Scientist: The surface this nanobody covers is a patch of loops and helices on a Rieske domain-containing protein from Actinomadura rubrobrunea. Numbering is sequential along each chain, rather than by an antibody scheme.

The target is: MTASDRVRVSVSTGATRCERRTCPFTAMISIHINDRSINRTYDMCWLHWRNLVALHANGGASVHYEDQAVELIARAN

The starting binder is: QVQLVESGGGLVQAGGSLRLSCAASGSSLSNSDVGWYRQAPGKQRELVAAITRGGLTDYADSVKGRFTLSRDNAKNTVYLQMNSLKPEDTAVYYCNVDSYTSYWGQGTQVTVSS

Predicted structure:
């Protein structure tokens, strides 16, 4: 079985708070997870988005970055 | 891997300023995001400020406008400038990288007297 895109990374609207529990920061990256039993979107700040993607990628999930997210992430680097 | 040491804490009167340092050894911080956390006695450790590897910053509402993060990659150090300090800023301050929070250093104590 070939891996499919189980993780999709896009730009957050910036109108929401980071969904990491107790995080006070504005969400910048939206991550749609469709992996194992999870099918939902998480809005994450600059500090927490990479860990969520890595959690699923290390479990074998394929990751797709939308073009606008690639550009935004490059500016944060 | 990356070893982080917090310093610069002390006793200061309300309205004063302190600059905390988060110095890394063993690895470069240039490809790491850094978060500053604080913990007052009897409270949960809380994230108050972060700086990305590219220098973008964000702050908790309780410190926004008073605290400023910067990074100096040549010195492998992140600084937290704290101005207009209040007694409620009293805490042990910790830094950490890439939100890996399994291990904490000793931190640096900040005490703000009224």
């Amino acid at each position: 079985m070939t891996a499919s895109d189980r993780v999709r990374v896009s730009v957050s609207t910036g109108a929401t708070r980071c969904e990491r529990r107790t995080c006070p920061f504005t969400a910048m990256i939206s991550i749609h997870i469709n992996d194992r039993s999870i099918n939902r979107t998480y809005d994450m700040c600059w500090l927490h988005w990479r860990n969520l993607v890595a959690l699923h990628a290390n479990g074998g999930a394929s990751v797709h970055y939308e073009d606008q997210a690639v550009e935004l992430i490059a500016r944060a680097n | 891997q990356v070893q982080l040491v917090e310093s610069g804490g002390g006793l200061v009167q309300a309205g004063g300023s302190l600059r905390l340092s988060c110095a890394a050894s063993g690895s470069s911080l240039s490809n790491s995001d850094v978060g500053w956390y604080r913990q007052a006695p009897g409270k949960q450790r809380e994230l108050v400020a972060a700086i990305t590897r590219g220098g973008l910053t964000d702050y908790a509402d309780s410190v926004k406008g008073r605290f400023t993060l910067s990074r100096d990659n040549a010195k492998n150090t992140v600084y937290l400038q704290m101005n207009s300090l209040k007694p409620e800023d009293t805490a042990v301050y910790y830094c950490n990288v890439d939100s890996y929070t399994s291990y904490w250093g000793q931190g640096t104590q900040v005490t703000v007297s009224s």

Colleague: That patch includes the target's hydrophobic Phe25, Trp46 and Leu47, along with polar Arg50 and Asn51. Every structure here, and every gain, loss or lack of change, is computed rather than measured. Each binder mutant is built on and compared with the template, the best design so far.

Scientist: What do p.Ala50Ser and p.Asp58Gly do?

Colleague: They are predicted to destabilize the complex greatly. In the template, binder Ala50 rests against target Phe25 and Leu47, while binder Asp58 touches target Phe25 and hydrogen-bonds to the Thr26 backbone. The mutant cannot be placed reliably, so its own contacts are unknown.

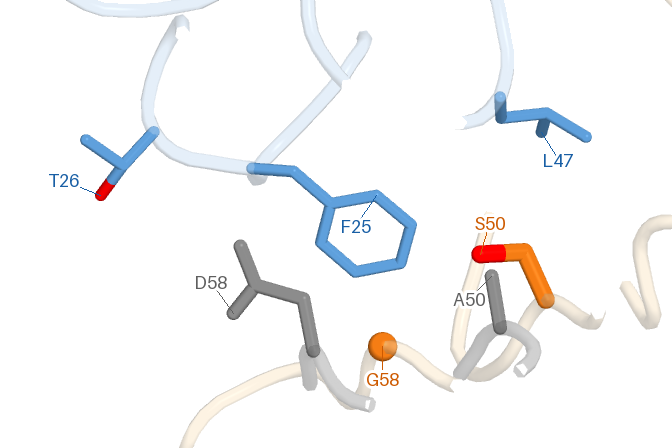
Mutations p.Ala50Ser and p.Asp58Gly, with old side chains gray, new ones orange, and target Phe25, Thr26 and Leu47 blue. Each close-up shows one of several predicted models, with close polar atoms joined by dashes; the text goes by what most predictions agree on, which may be fewer bonds.

Scientist: And p.Gly54Leu with p.Tyr59Arg?

Colleague: That is expected to hurt badly. Binder Gly54 shares a backbone hydrogen bond with target Ala76, and binder Tyr59 only grazes target Phe25. Leucine might crowd that bond, but no dependable arrangement emerges to show it.

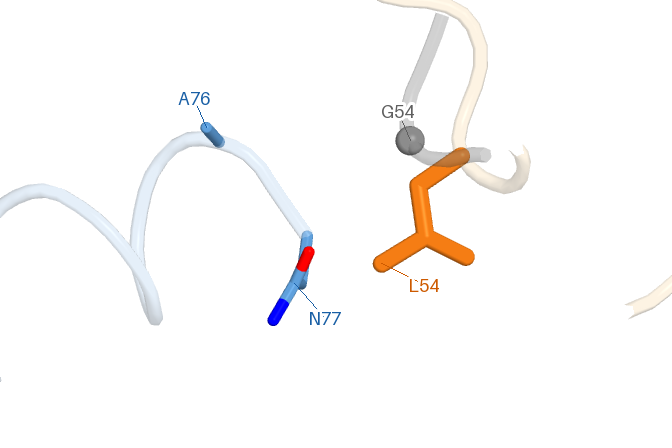
Mutation p.Gly54Leu with target Ala76 and Asn77.

Scientist: How about p.Leu56Arg and p.Ser99Asp?

Colleague: The pair is computed to be unfavorable. Binder Arg56 keeps leucine's contacts with target Trp46 and Ala76, though a charge may suit those nonpolar neighbors poorly. Binder residue 99 trades contact with target Leu47 and a hydrogen bond to Asn51 for a salt bridge to Arg20 and contact with His48.

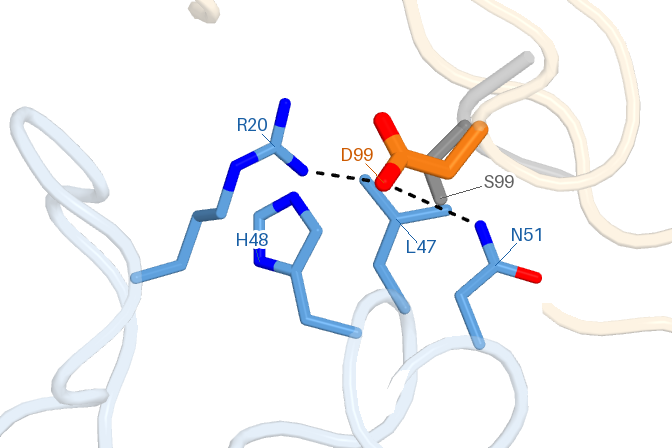
Mutation p.Ser99Asp with target Arg20, Leu47, His48 and Asn51.

Scientist: What of p.Gly54Met and p.Asp58Tyr?

Colleague: They are computed to be strongly unfavorable, with no trustworthy placement. Both add bulk where the template hydrogen-bonds to the target backbone, at Ala76 and Thr26, which may prevent a close approach.

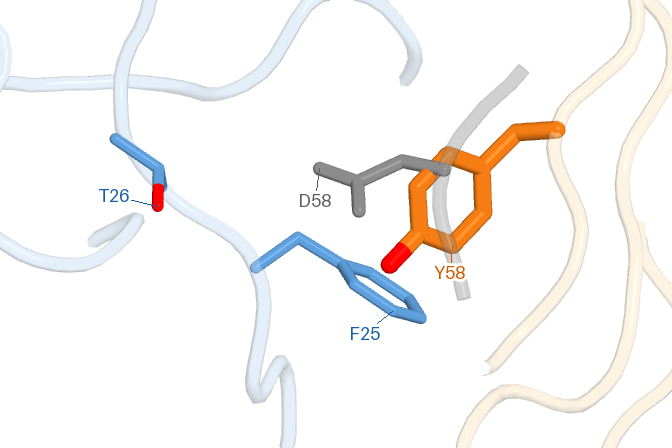
Mutation p.Asp58Tyr with target Phe25 and Thr26.

Scientist: And p.Asp33Thr with p.Asp98Gln?

Colleague: A large destabilization is predicted. Binder Asp33 forms a salt bridge with target Arg50, and the backbone of binder Asp98 hydrogen-bonds to target Asn51. Two negative charges disappear, but the mutant's position is too uncertain to say which mutation matters.

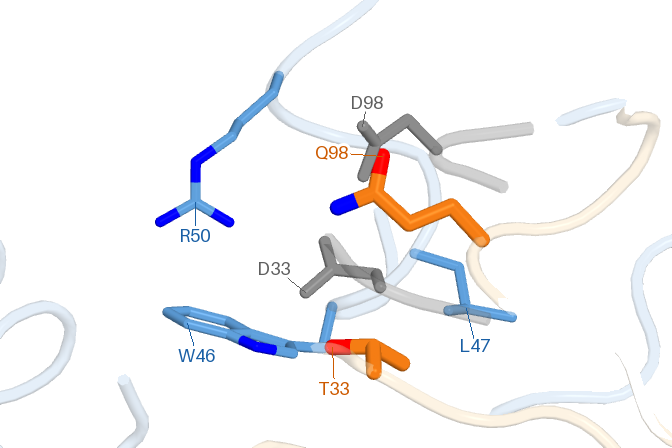
Mutations p.Asp33Thr and p.Asp98Gln with target Trp46, Leu47 and Arg50.

Scientist: What happens with p.Gly54Tyr and p.Asp58Tyr?

Colleague: They are expected to hurt severely, and no credible complex results. Two large rings may not fit where the template meets the backbone of target Ala76 and Thr26.

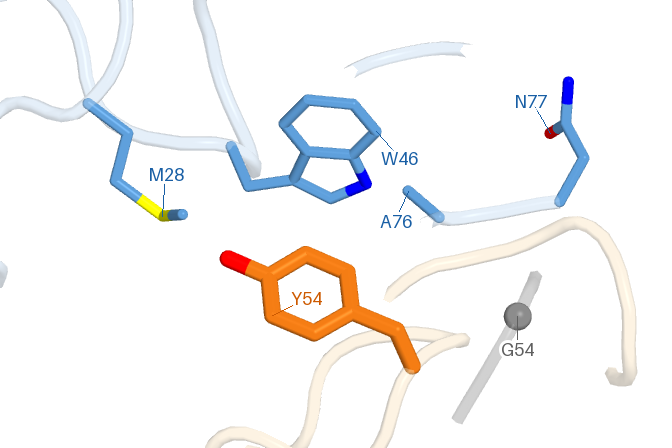
Mutation p.Gly54Tyr with target Met28, Trp46, Ala76 and Asn77.

Scientist: How do p.Ala50His and p.Arg53Gln fare?

Colleague: They are predicted to destabilize the complex sharply, leaving its geometry unresolved. Glutamine removes a positive charge near target Arg50, but may sacrifice binder Arg53's contacts with that residue and target Asn77. Histidine may overfill alanine's space against target Phe25 and Leu47.

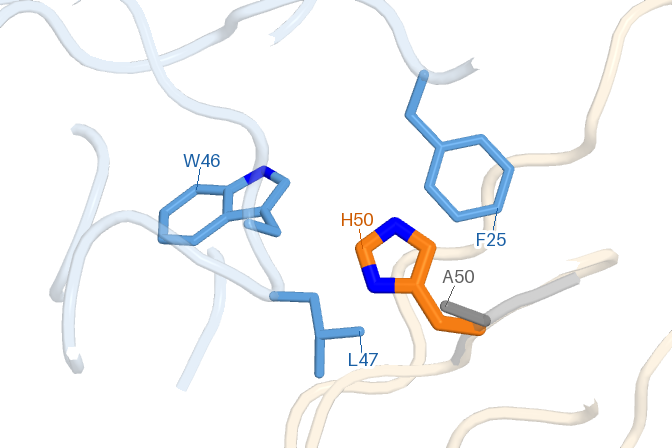
Mutation p.Ala50His with target Phe25, Trp46 and Leu47.

Scientist: And p.Thr52Arg with p.Asp58Pro?

Colleague: That is computed to be highly unfavorable, without a reliable binding mode. Binder Thr52 lies against target Trp46 and hydrogen-bonds to the Ala76 backbone. Arginine is much longer, while proline constrains the chain and lacks aspartate's hydrogen-bonding side chain; either could be responsible.

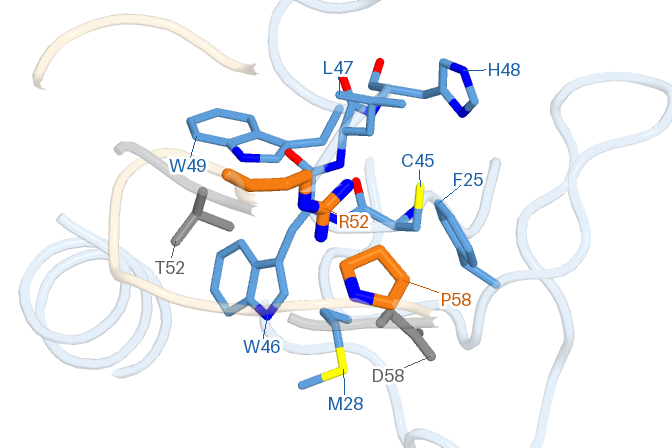
Mutations p.Thr52Arg and p.Asp58Pro, overlaid on the template's pose, with target Phe25, Trp46, Leu47 and neighbors.

Scientist: What about p.Asp58Gly and p.Ser99Asp?

Colleague: They are expected to hurt greatly, and the mutant's contacts are uncertain. Binder Asp99 has a defined position when paired with Arg56, so suspicion falls on losing binder Asp58's contacts with target Phe25 and Thr26.

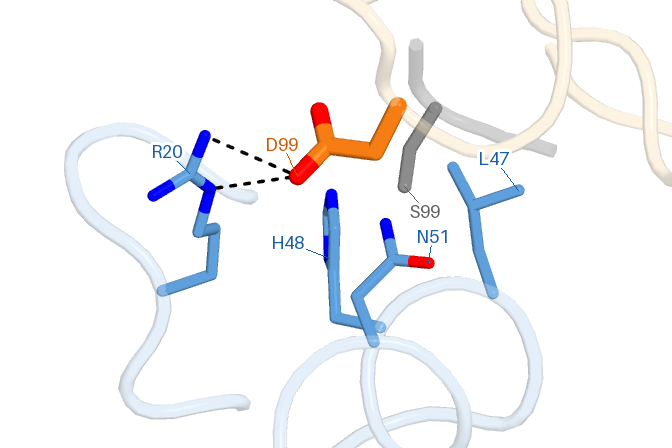
Mutation p.Ser99Asp with target Arg20, Leu47, His48 and Asn51.

Scientist: And p.Ala50Phe with p.Gly55Ala?

Colleague: Strong destabilization is predicted, with no convincing placement. Phenylalanine matches the chemistry of target Phe25 and Leu47 but may be too big. Binder Gly55 only brushes target Ala76, though its flexibility could matter to the loop.

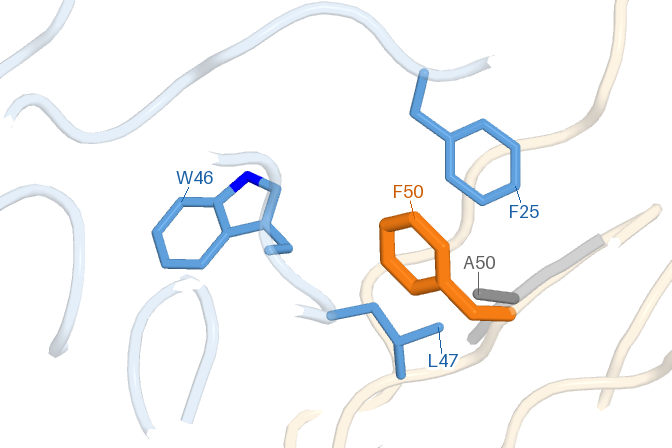
Mutation p.Ala50Phe with target Phe25, Trp46 and Leu47.

Scientist: What about p.Ser99Asp and p.Tyr100Arg?

Colleague: They are predicted to stabilize the complex, and both enter the template. Binder Asp99 exchanges serine's contacts with target Leu47 and Asn51 for the Arg20 salt bridge and contact with His48. Binder Tyr100 skims target Asn51, whereas its replacement has no lasting contact. Charge pairing is a plausible cause, but neither mutation is isolated.

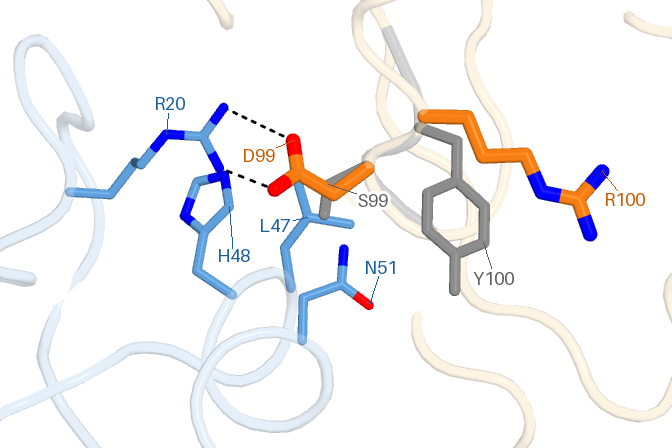
Mutations p.Ser99Asp and p.Tyr100Arg with target Arg20, Leu47, His48 and Asn51.

Scientist: How do p.Arg53Gln and p.Asp99Gln fare?

Colleague: They are computed to be very unfavorable. Binder Gln99 touches target Leu47 and His48 and hydrogen-bonds to that leucine's backbone, but loses the salt bridge. Binder Gln53 merely grazes target Ala76 and Asn77, giving up arginine's packing, and binder Asp98 loses its bond to target Asn51. Each loss may contribute.

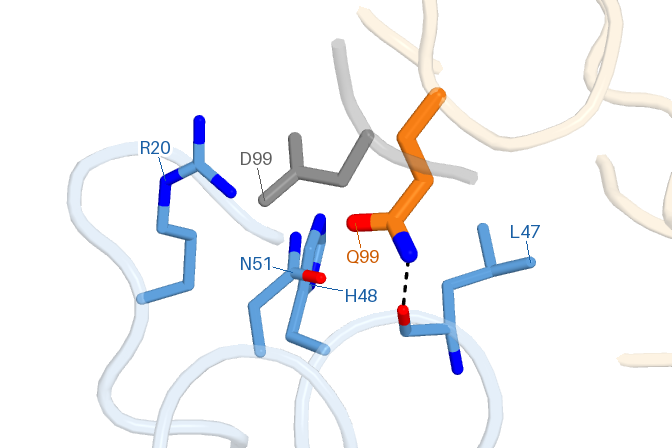
Mutation p.Asp99Gln with target Arg20, Leu47, His48 and Asn51.

Scientist: And p.Asp33Glu, p.Gly54Ala and p.Leu56Ile together?

Colleague: They are expected to hurt substantially. In the template, these positions meet target Arg50, Ala76 and Trp46. The changes are chemically modest, and with no dependable structure, contacts do not explain the result.

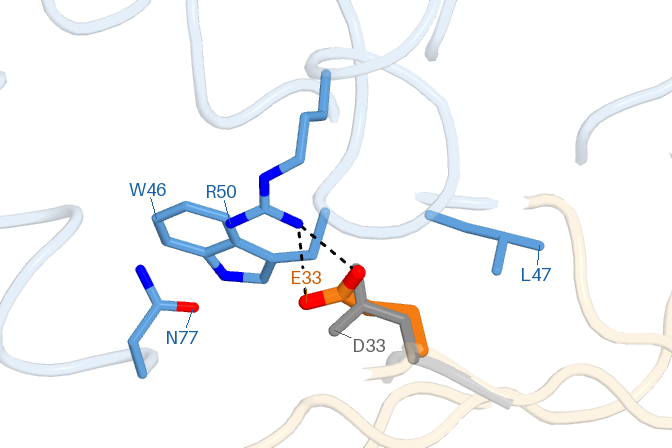
Mutation p.Asp33Glu with target Trp46, Leu47, Arg50 and Asn77.

Scientist: What do p.Gly35Val and p.Leu56Ile do?

Colleague: They are computed to be about neutral, so the template stays. Binder Val35 sits against target Leu47, which glycine hardly reaches, while binder Ile56 keeps target Ala76 but loses Trp46. Among other shifts, binder Asp58 gains a hydrogen bond to target Thr26, and binder Asp98 loses one to target Asn51. Gains and losses seem to cancel.

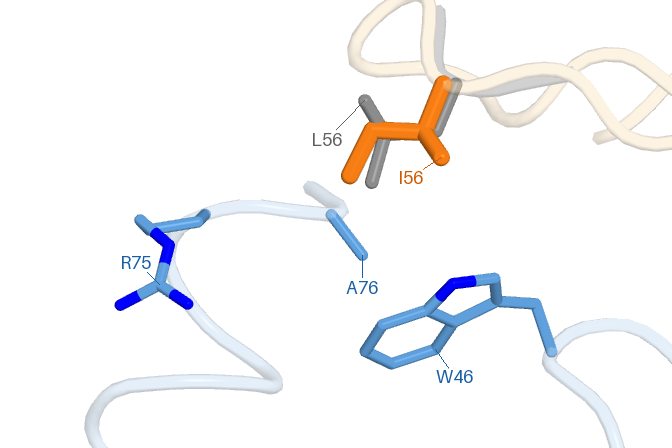
Mutation p.Leu56Ile with target Trp46, Arg75 and Ala76.

Scientist: And p.Asp33Thr with p.Leu56Ile?

Colleague: This pair is expected to help, and both are carried forward. Binder Thr33 gives up the salt bridge to target Arg50, instead hydrogen-bonding to the Trp46 backbone and nestling against target Trp46 and Leu47. Its hydroxyl and methyl groups seem suited to that mixed surface, although the earlier pairing with p.Asp98Gln shows that context matters. Binder Ile56 again touches only target Ala76. Binder Asp58 adds a bond to target Thr26, and binder Arg53 no longer sits near target Arg50, possibly easing repulsion.

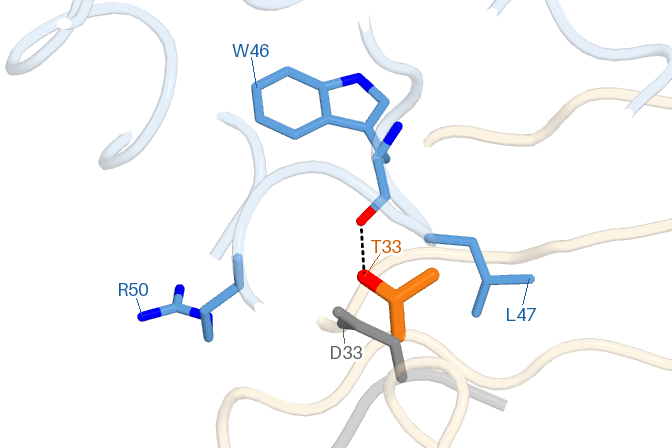
Mutation p.Asp33Thr with target Trp46, Leu47 and Arg50.

Scientist: What of p.Arg53Lys, p.Ile56Leu and p.Asp58Gly?

Colleague: They are predicted to destabilize the complex heavily, leaving no clear placement. Binder Arg53 and Ile56 touch target Asn77 and Ala76, respectively, but the likelier cause is losing binder Asp58's hydrogen bonds to target Thr26.

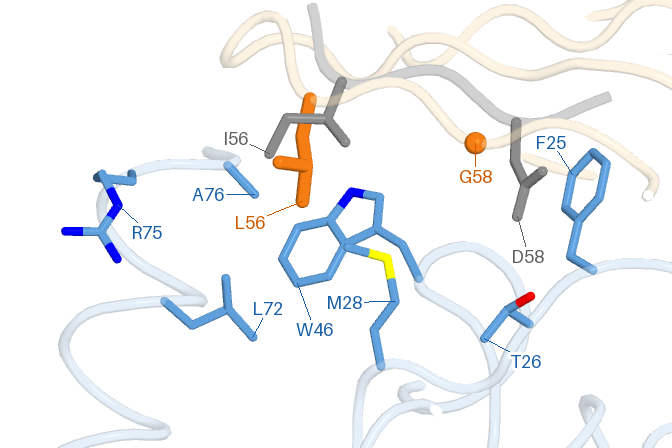
Mutations p.Ile56Leu and p.Asp58Gly with target Phe25, Thr26, Trp46, Ala76 and neighbors.

Scientist: How about p.Thr33Phe and p.Asp58Glu?

Colleague: The computed effect is strongly unfavorable, and the geometry is uncertain. Phenylalanine lacks the hydroxyl that bonds to target Trp46. Glutamate keeps the charge but may be too long to bond to target Thr26.

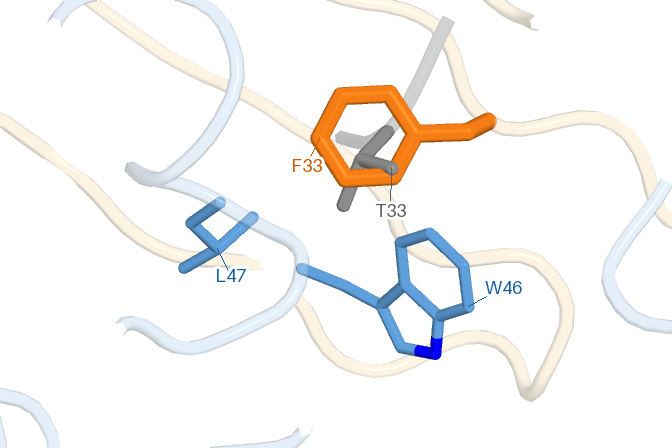
Mutation p.Thr33Phe with target Trp46 and Leu47.

Scientist: And p.Ser28Ile, p.Gly54Ser and p.Arg100Ser?

Colleague: They are computed to be favorable, and all join the template. Binder Ser54 keeps the backbone bond to target Ala76, packs against it, and adds hydrogen bonds to the Arg75 and Ala76 backbone. Binder Arg53 gains bonds to the backbone of target Ala76 and Asn77. Binder positions 28 and 100 have no persistent contact before or after, so Ser54's small polar side chain is the likeliest contributor, though it is not isolated.

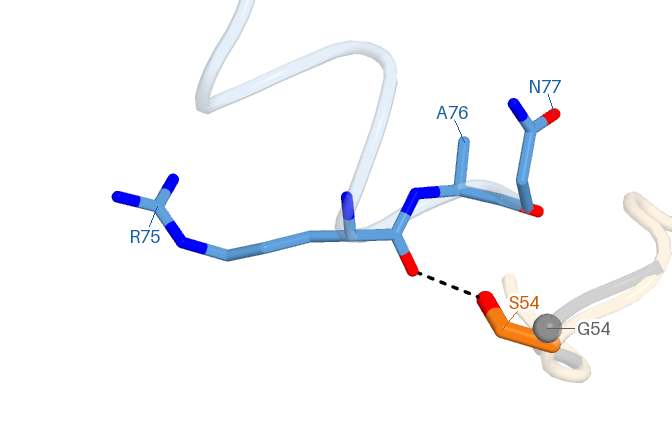
Mutation p.Gly54Ser with target Arg75, Ala76 and Asn77.

Scientist: Which design is best overall?

Colleague: That mutant, which is predicted to stabilize the complex greatly relative to the start. It carries p.Ser28Ile, p.Asp33Thr, p.Gly54Ser, p.Leu56Ile, p.Ser99Asp and p.Tyr100Ser.

Its sequence is: QVQLVESGGGLVQAGGSLRLSCAASGSILSNSTVGWYRQAPGKQRELVAAITRSGITDYADSVKGRFTLSRDNAKNTVYLQMNSLKPEDTAVYYCNVDDSTSYWGQGTQVTVSS

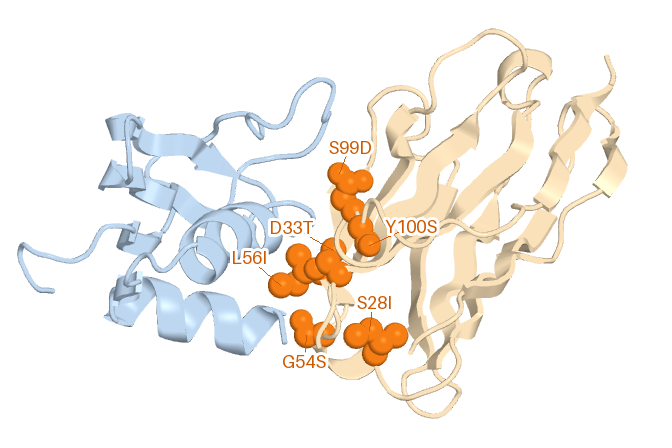
The final complex, with the target pale blue, the binder pale orange, and side chains that differ from the start as orange spheres.

Scientist: What does this target want from a binder?

Colleague: The predictions favor compact polar side chains that reach the target's backbone: binder Thr33 at target Trp46, Thr52 and Ser54 around target Ala76, and Asp58 at target Thr26. Binder Arg53 adds bonds at the target's C-terminus. They also favor nonpolar cover, with binder Leu47, Ala50 and Ala60 over the target's Pro24 and Phe25 loop and binder Ile56 on target Ala76. An acid at binder 99 pairs with target Arg20, while the backbone of binder Asp98 holds target Asn51.

They argue against replacing binder Asp58 or Ala50, putting bulky residues at 33, 52 or 54, placing arginine at 56, or removing the charge at 99. Because every mutant combines mutations, each of these preferences remains an inference.